How does a binder cover a surface where greasy side chains lie among charges of both signs? This site on the UPF0738 protein BpOF4_01860 spreads aromatic and aliphatic groups across strands and helices, and burying them also takes water away from their polar neighbours. Our binder is a nanobody of 112 residues. Every structure here is predicted, and every binding outcome is inferred from those predictions, with nothing measured.

Target: MKKLNVLEITKNSEGYAAACEHTFTQDEIKGIKAGERMLVDSDGLALIYIIEDDEQFYYVSFGQNTWPMLDEAYKTETPLILEFDSNHTLELVQLHAELDFLLENIEGNSNYGEELETAVCEVFKKTV

Starting nanobody: EVQLVESGGGLVQAGGSLRLSCVASGINIEGEPMAWYRQPPGNERDWVATIFGSAKEYADSVKGRFTVSRDNAKNTLYLQMNSLEPEDTATYYCWDERRNIWGQGTLVTVSS

A model of the two together, with the target as the first chain:
């Protein structure tokens, strides 16, 4: 499975920027687009955003260390930008809607596992 | 209510082929990330294949032998399994990854 780990999310004047590990060439990056779907990685305790090119898809993994900043972007409906390097970025469109859908599905759903549900609720749903 | 129903499992000799189907209801699977998993007897579920749009990914153990596909008009996910080996014996499940919904499974037994 092809996975890109997000190292950190930082806030800037244009929104939130997610720095990720990758091995793409510059030509490969040009062909990558937002998949507009998010998943849960229950075993890894991570939230996944799918990106794709014409041949393959890749999982952008938001580990627990990134969740506080991800939650800020989510709650303020501020764009989250995936940064491959200083010159190549990708807006993760539909992130708010997809994350909203995931959080609703996780709540009270034992199929995701108690550990994931607890971790998600502690960060994303504290304000209830 | 979202339901996934697998079918097409059975007994097959090594070297044979089977095509599994997973019929979805309550959702439109077009554009959704969908997966096949398998659970060998007495073992954990292992990832087999994932499809998202036209993109497909396979576990190394099945690359070149298995093909995942989708028929959007029938709202059905397929797994074409060729060159089957006894190690492929398992209950096969389809999975809506985004909603975390599993089918009931269909048993595939590969005899030597």
């Amino acid at each position: 499975m092809k996975k890109l780990n997000v190292l950190e999310i930082t806030k800037n004047s244009e929104g939130y920027a997610a720095a990720c590990e990758h091995t793409f060439t510059q030509d490969e990056i040009k062909g990558i687009k937002a998949g507009e779907r998010m998943l849960v990685d229950s075993d890894g305790l991570a939230l996944i955003y799918i990106i794709e090119d014409d041949e393959q898809f890749y999982y952008v993994s938001f580990g627990q260390n990134t969740w506080p900043m991800l939650d800020e972007a989510y709650k303020t409906e501020t764009p989250l930008i995936l940064e491959f390097d200083s010159n190549h970025t990708l807006e993760l469109v539909q992130l708010h809607a997809e994350l909203d859908f995931l959080l609703e599905n996780i709540e009270g759903n034992s199929n995701y596992g108690e550990e994931l549900e607890t971790a998600v609720c502690e960060v994303f749903k504290k304000t209830v | 209510e979202v339901q996934l129903v697998e079918s097409g499992g059975g007994l097959v000799q090594a070297g044979g082929s089977l095509r599994l189907s997973c019929v979805a209801s309550g959702i439109n699977i077009e554009g959704e990330p969908m997966a096949w998993y398998r659970q060998p007897p007495g073992n954990e579920r292992d990832w087999v294949a994932t499809i998202f749009g036209s993109a497909k990914e396979y576990a190394d153990s099945v690359k070149g032998r298995f093909t995942v596909s989708r028929d959007n008009a029938k709202n059905t996910l397929y797994l074409q399994m060729n060159s089957l080996e006894p190690e492929d014996t398992a209950t096969y499940y389809c999975w809506d990854e985004r909603r975390n919904i599993w089918g009931q499974g269909t048993l595939v037994t590969v005899s030597s």

Numbering runs sequentially along each chain and follows no antibody scheme. Each candidate is made from, and compared with, the best design so far, which we call the reference.

Problem: Is F52I, in CDR2, likely to harm binding?

Solution: Yes, it is predicted to be harmful, and we keep the reference. The binder's Phe52 rests against target Gly35, Arg37, Ile50 and Phe57, whereas the isoleucine candidate has no reliable bound position. Both side chains are hydrophobic, so the broad, flat shape of the ring probably matters.

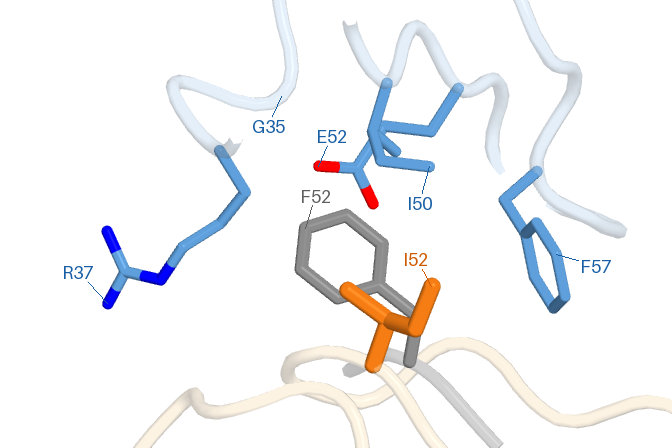
F52I near target Gly35, Arg37, Ile50 and Phe57, with the old side chain gray, the new one orange and target residues blue. In every panel, a dashed line is a polar contact in that particular model; a bond that most other predictions lack is treated as absent in the text.

Problem: Should we expect E57R, also in CDR2, to leave binding intact or change it?

Solution: Expect it roughly intact, so the reference stays. Binder Glu57 pairs with target Lys2 and touches target Phe57. Arginine instead pairs with target Glu98, bonds to the Met38 backbone and meets Leu39 and Phe101. The nanobody sits differently, so this says little about tolerance for arginine in the original pose.

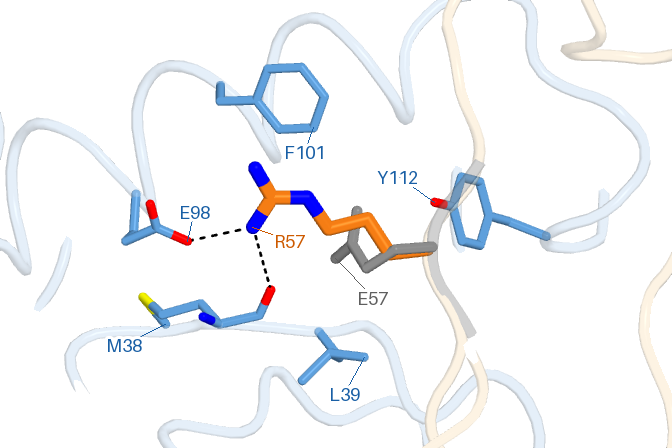
E57R with target Met38, Leu39, Glu98 and Phe101, the old binder laid onto the new pose.

Problem: With R99Y in CDR3, is binding increased, decreased or unchanged?

Solution: Increased, in the prediction, and this candidate becomes the reference. Both arginine and tyrosine lie against target Phe101, but an aromatic ring plausibly makes the better partner. Elsewhere, the backbone of binder Gly31 gains a hydrogen bond to target Arg37.

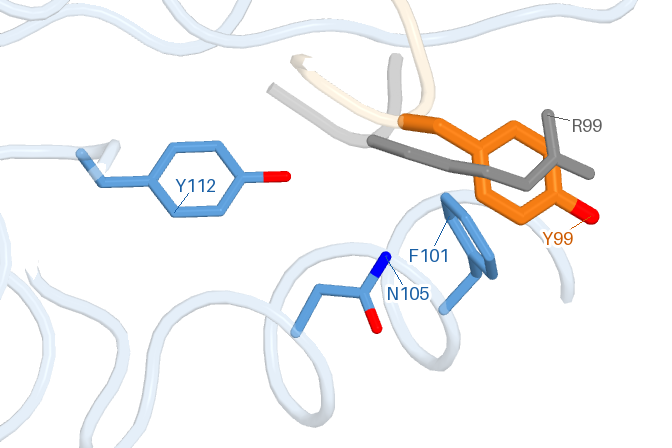
R99Y beside target Phe101, Asn105 and Tyr112.

Problem: Does N100K, next along CDR3, improve binding?

Solution: Yes, predicted binding improves greatly, and we carry the lysine forward. Binder Asn100 bonds to the backbone of target Asn111 and touches Tyr112. Lysine reaches the target's Val40 backbone and lies along Asn111 and Tyr112, while its own backbone bonds to Asn109 and Asn111. A long carbon chain with a charged tip seems to supply both packing and reach.

Its neighbours adjust too. Binder Trp95 meets target Asn111, and the backbone of binder Arg98 bonds to target Tyr112, although binder Glu97 lets go of target Leu39 and Tyr59.

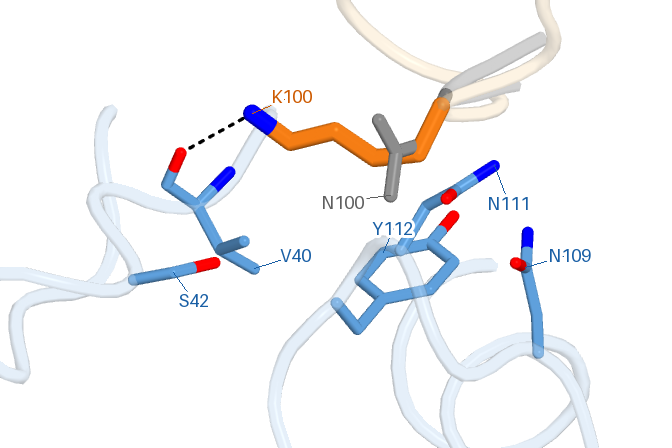
N100K among target Val40, Asn109, Asn111 and Tyr112.

Problem: Is A55V, in CDR2, likely to be harmful?

Solution: Yes, modelled binding weakens, and valine is dropped. Alanine touches target Gln56 and Phe57, and valine adds target Glu55. Yet binder Ser54 loses its bond to the target's Asp54 backbone, and other contacts come and go across the interface. A branched side chain may be too bulky beside this target loop.

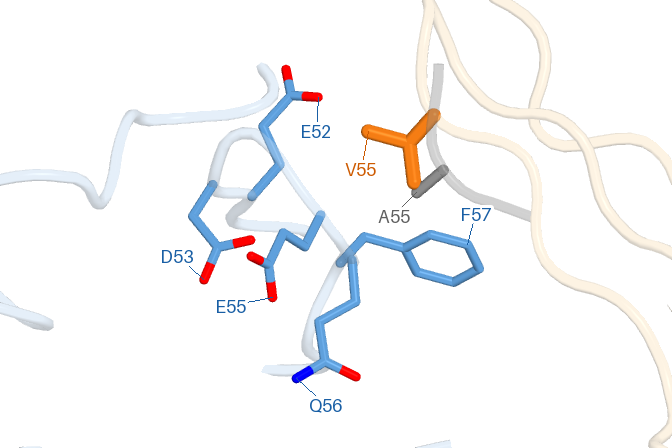
A55V beside target Glu55, Gln56 and Phe57.

Problem: Should Y99N leave binding intact, or change it?

Solution: The prediction changes much for the worse, so tyrosine stays. Binder Tyr99 covers target Phe101 and bonds through its backbone to target Asn109; with asparagine, no dependable complex emerges. Unlike tyrosine or arginine, this short polar side chain probably offers that ring too little surface.

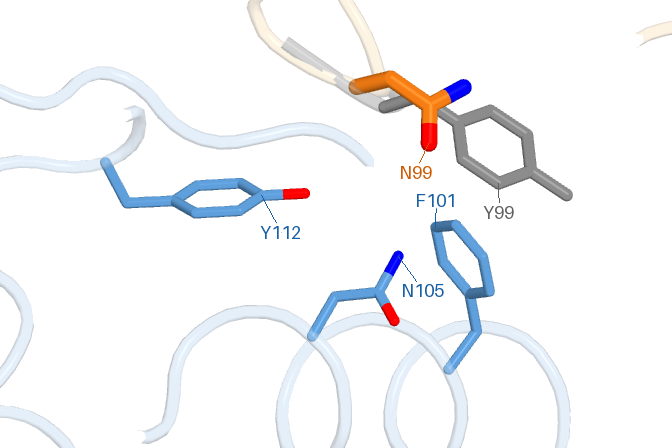
Y99N near target Phe101, Asn105 and Tyr112.

Problem: How would you classify binding after R98T in CDR3: increased, decreased or unchanged?

Solution: Sharply decreased, by prediction, and the reference holds. Binder Arg98 forms a salt bridge with target Glu98, lies against Arg37, Met38, Leu39 and Phe101, and bonds through its backbone to Tyr112. The threonine candidate cannot be placed with confidence. Arginine's reach and charge apparently outweigh any repulsion from target Arg37.

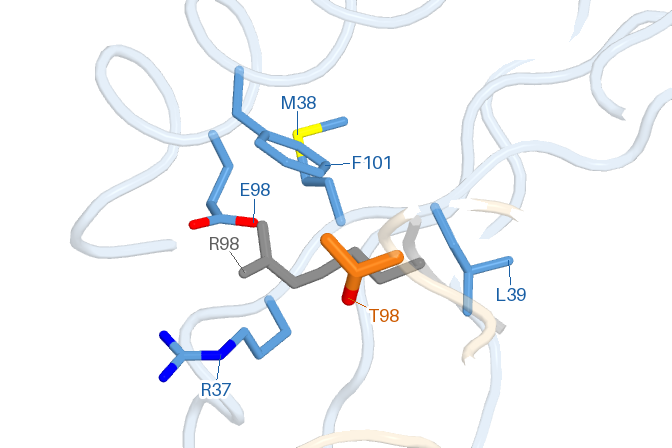
R98T laid onto the earlier pose, with target Arg37, Leu39, Glu98 and Phe101.

Problem: Does G31E, in CDR1, improve binding?

Solution: No, it makes predicted binding worse, and we keep glycine. Glutamate preserves the backbone hydrogen bond to target Arg37 and adds a salt bridge to it, so the contacts do not explain the decline. Perhaps the loop needs glycine's conformational freedom.

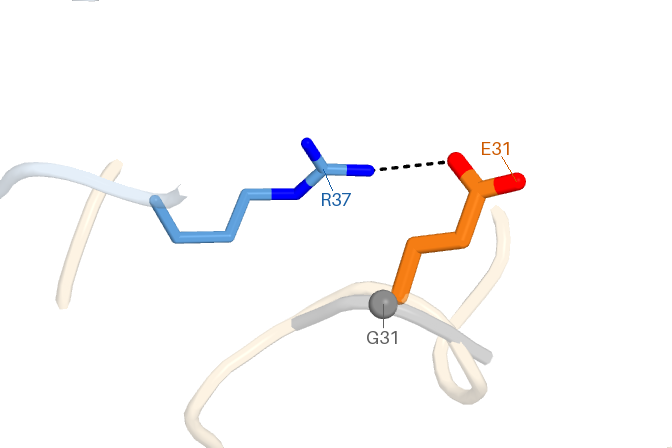
G31E next to target Arg37.

Problem: Is R98A likely to harm binding?

Solution: Yes, the predicted harm is severe, and arginine remains. The alanine candidate finds no trustworthy pose. A methyl group removes the like charge near target Arg37, but presumably cannot replace the pairing with target Glu98 or the packing against Leu39 and Phe101.

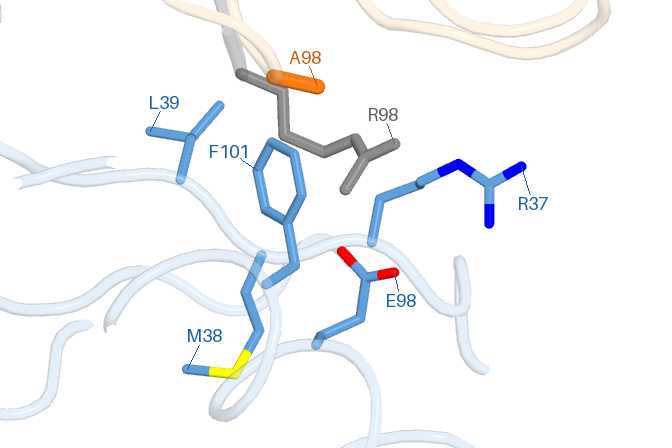
R98A laid onto the earlier pose, with target Arg37, Leu39, Glu98 and Phe101.

Problem: Would you expect F52Y to preserve binding or change it?

Solution: Expect a large change for the worse, leaving the reference as it is. Tyrosine keeps phenylalanine's contacts with target Arg37, Ile50, Glu52 and Phe57, and trades packing against Gly35 for a hydrogen bond to its backbone. However, binder Gly31 loses its bond to target Arg37, and binder Glu57 leaves target Met1. Accommodating the hydroxyl may cost more than its bond repays.

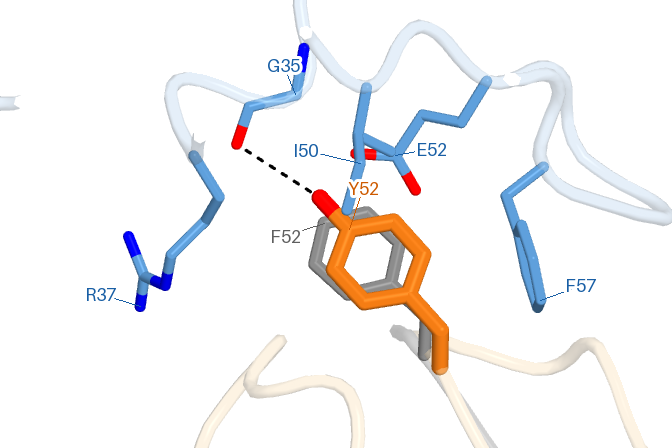
F52Y among target Gly35, Arg37, Ile50, Glu52 and Phe57.

Problem: Does F52L leave binding increased, decreased or unchanged?

Solution: Decreased, as modelled, so phenylalanine stays. Leucine still touches target Ile50 and Phe57, but exchanges Gly35, Arg37 and Glu52 for Met1 and Tyr59. Binder Pro33 also slips off target Ile50. As with isoleucine, an aliphatic group seems a poor stand-in for the ring.

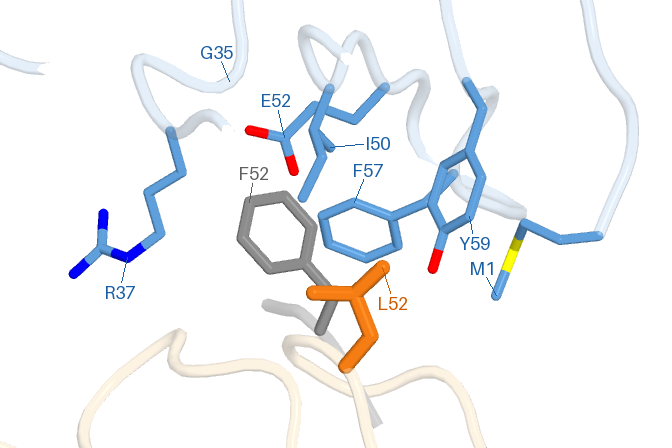
F52L with target Met1, Gly35, Arg37, Ile50, Phe57 and Tyr59.

Problem: Does E57L improve binding?

Solution: No, computed binding is far worse, and we retain glutamate. In the reference, binder Glu57 lies against target Met1 and Phe57. Leucine makes no lasting contact, the pose shifts, and binder Ser54, Trp95 and Tyr99 lose interactions. Since arginine is tolerated, albeit in another pose and an earlier reference, this position may prefer a long polar side chain.

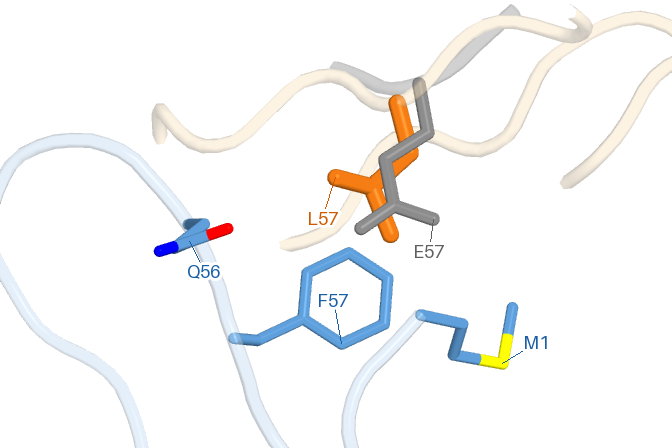
E57L near target Met1, Gln56 and Phe57.

Problem: Is R98N likely to be harmful?

Solution: Yes, it is predicted to be very harmful, and the reference stands. The model settles on no convincing arrangement. Asparagine can form hydrogen bonds, but like threonine and alanine it lacks the charge to pair with target Glu98, and probably the length to span target Arg37 and Phe101.

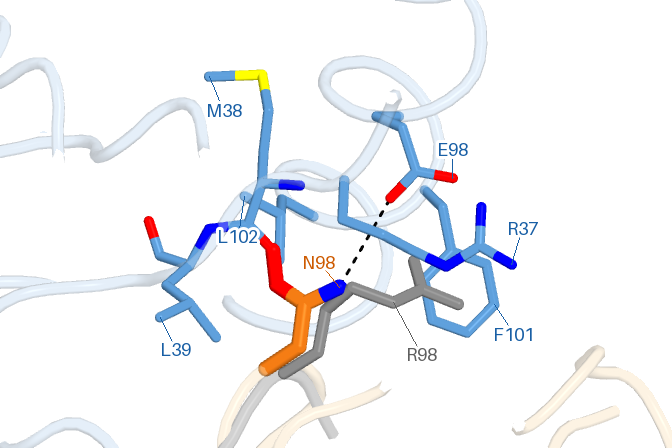
R98N with target Arg37, Met38, Leu39, Glu98 and Phe101.

Problem: Should we expect K100I to leave binding intact or change it?

Solution: Expect a change for the worse, so lysine stays. Isoleucine still packs against target Asn111 and Tyr112, but lysine's hydrogen bonds to target Val40 and Asn109 disappear. Binder Glu97 regains target Leu39 and Tyr59, apparently without making up the difference. Packing seems to be only part of lysine's contribution.

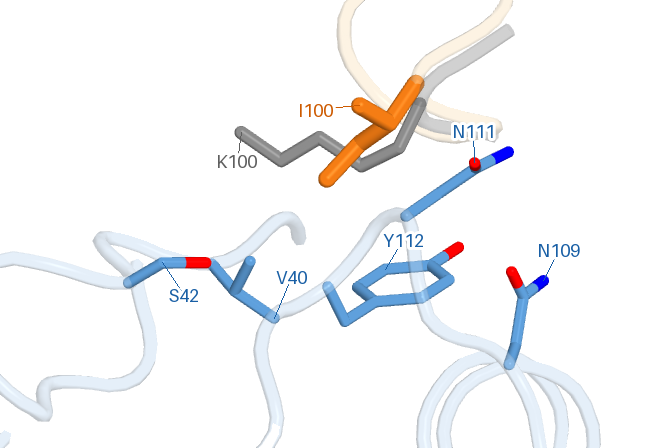
K100I among target Val40, Asn109, Asn111 and Tyr112.

Problem: With P33D in CDR1, is binding increased, decreased or unchanged?

Solution: Greatly decreased in the prediction, and we keep proline. Binder Pro33 sits on target Leu39 and Ile50, while aspartate leaves the nanobody's placement uncertain. A carboxylate is probably costly against these hydrophobic strand residues, and losing proline may also loosen the loop.

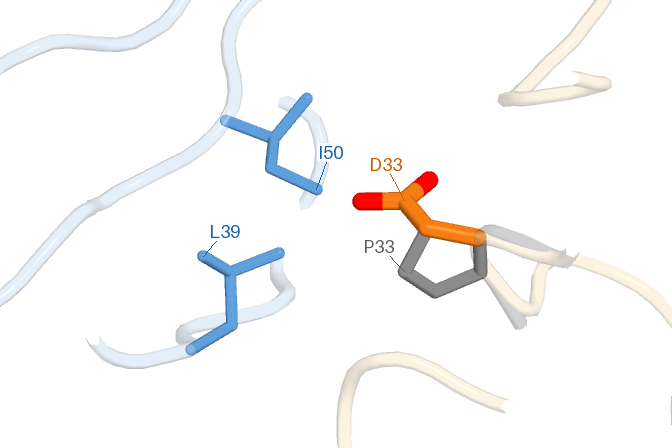
P33D laid onto the earlier pose, beside target Leu39 and Ile50.

Problem: Does A55G improve binding?

Solution: Yes, predicted binding improves, and this candidate becomes the reference. Alanine presses on target Gln56 and Phe57, whereas glycine only grazes them and Glu55. Binder Ser54 loses its bond to target Asp54, as it does with valine, so that bond cannot explain their opposite outcomes. The order of glycine, then alanine, then valine suggests that small size or flexibility helps.

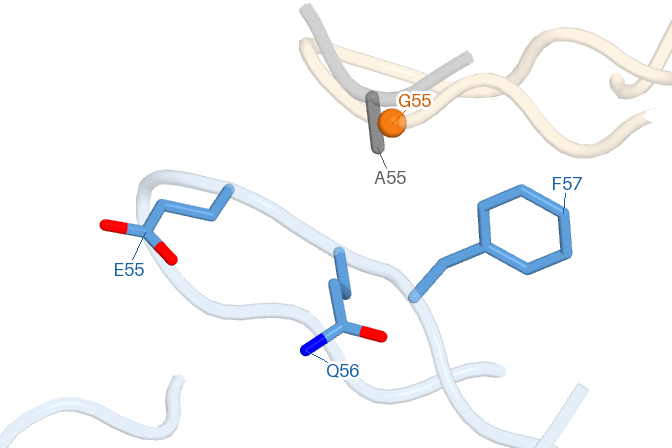
A55G beside target Glu55, Gln56 and Phe57.

Problem: With Gly55 now in the binder, is F52Y likely to be harmful?

Solution: Yes, the predicted loss is again large, and phenylalanine remains. Tyrosine keeps all the ring's packing partners and bonds to the target's Gly35 backbone, while binder Ser54 regains target Asp54. These contacts do not account for the loss, though a penalty for burying the hydroxyl would fit both tyrosine candidates.

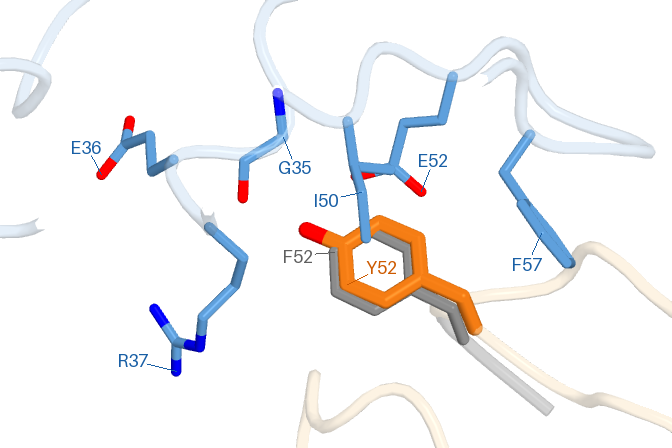
F52Y with target Gly35, Glu36, Arg37, Ile50, Glu52 and Phe57.

Problem: Should K100R leave binding intact, or change it?

Solution: It is predicted to stay about the same, so the reference keeps lysine. Arginine preserves the contacts with target Asn109, Asn111 and Tyr112. It touches target Val40 without lysine's hydrogen bond, bonding instead to Ser42 and the Asn111 backbone. Either long, positive side chain seems to serve.

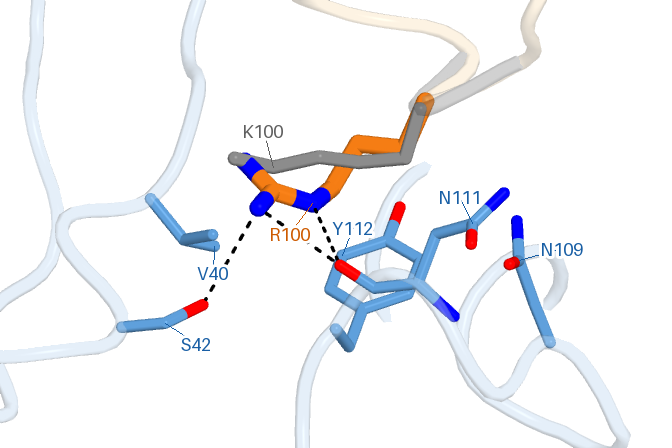
K100R among target Val40, Ser42, Asn109, Asn111 and Tyr112.

The best design overall carries A55G, R99Y and N100K. It has a confidently modelled interface and is predicted to bind far better than the starting nanobody.

Final nanobody: EVQLVESGGGLVQAGGSLRLSCVASGINIEGEPMAWYRQPPGNERDWVATIFGSGKEYADSVKGRFTVSRDNAKNTLYLQMNSLEPEDTATYYCWDERYKIWGQGTLVTVSS

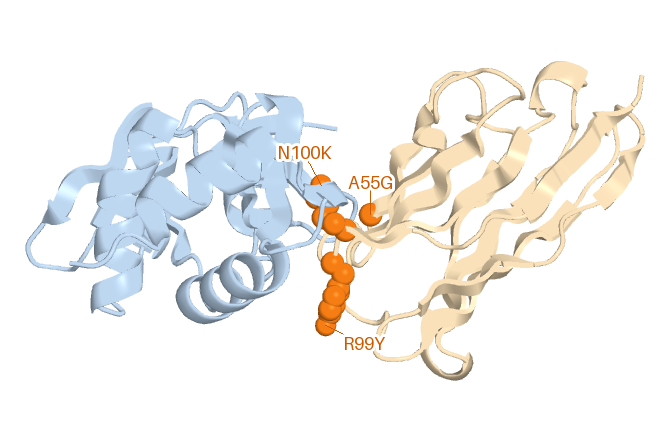
The whole final complex, with the target pale blue, the binder pale orange and the substitutions A55G, R99Y and N100K as orange spheres.

What, then, does this target want? In CDR3, the predictions favor arginine at 98 to pair with target Glu98, tyrosine at 99 against target Phe101, and lysine or arginine at 100, reaching along target Asn111 and Tyr112 toward Val40. In CDR2, they favor phenylalanine at 52 over target Ile50 and Phe57, glycine at 55, and a long polar residue such as glutamate at 57. In CDR1, they favor Gly31 beside target Arg37 and Pro33 on target Leu39 and Ile50. Binder Glu32 also pairs with target Arg37, though no substitution tests it.

The predictions disfavor short side chains at binder positions 98 to 100, a hydroxyl or an aliphatic replacement at 52, bulk at 55, leucine at 57, and acids at 31 or 33. An added hydrogen bond or salt bridge does not by itself promise better predicted binding, because the side chain that makes it must also fit.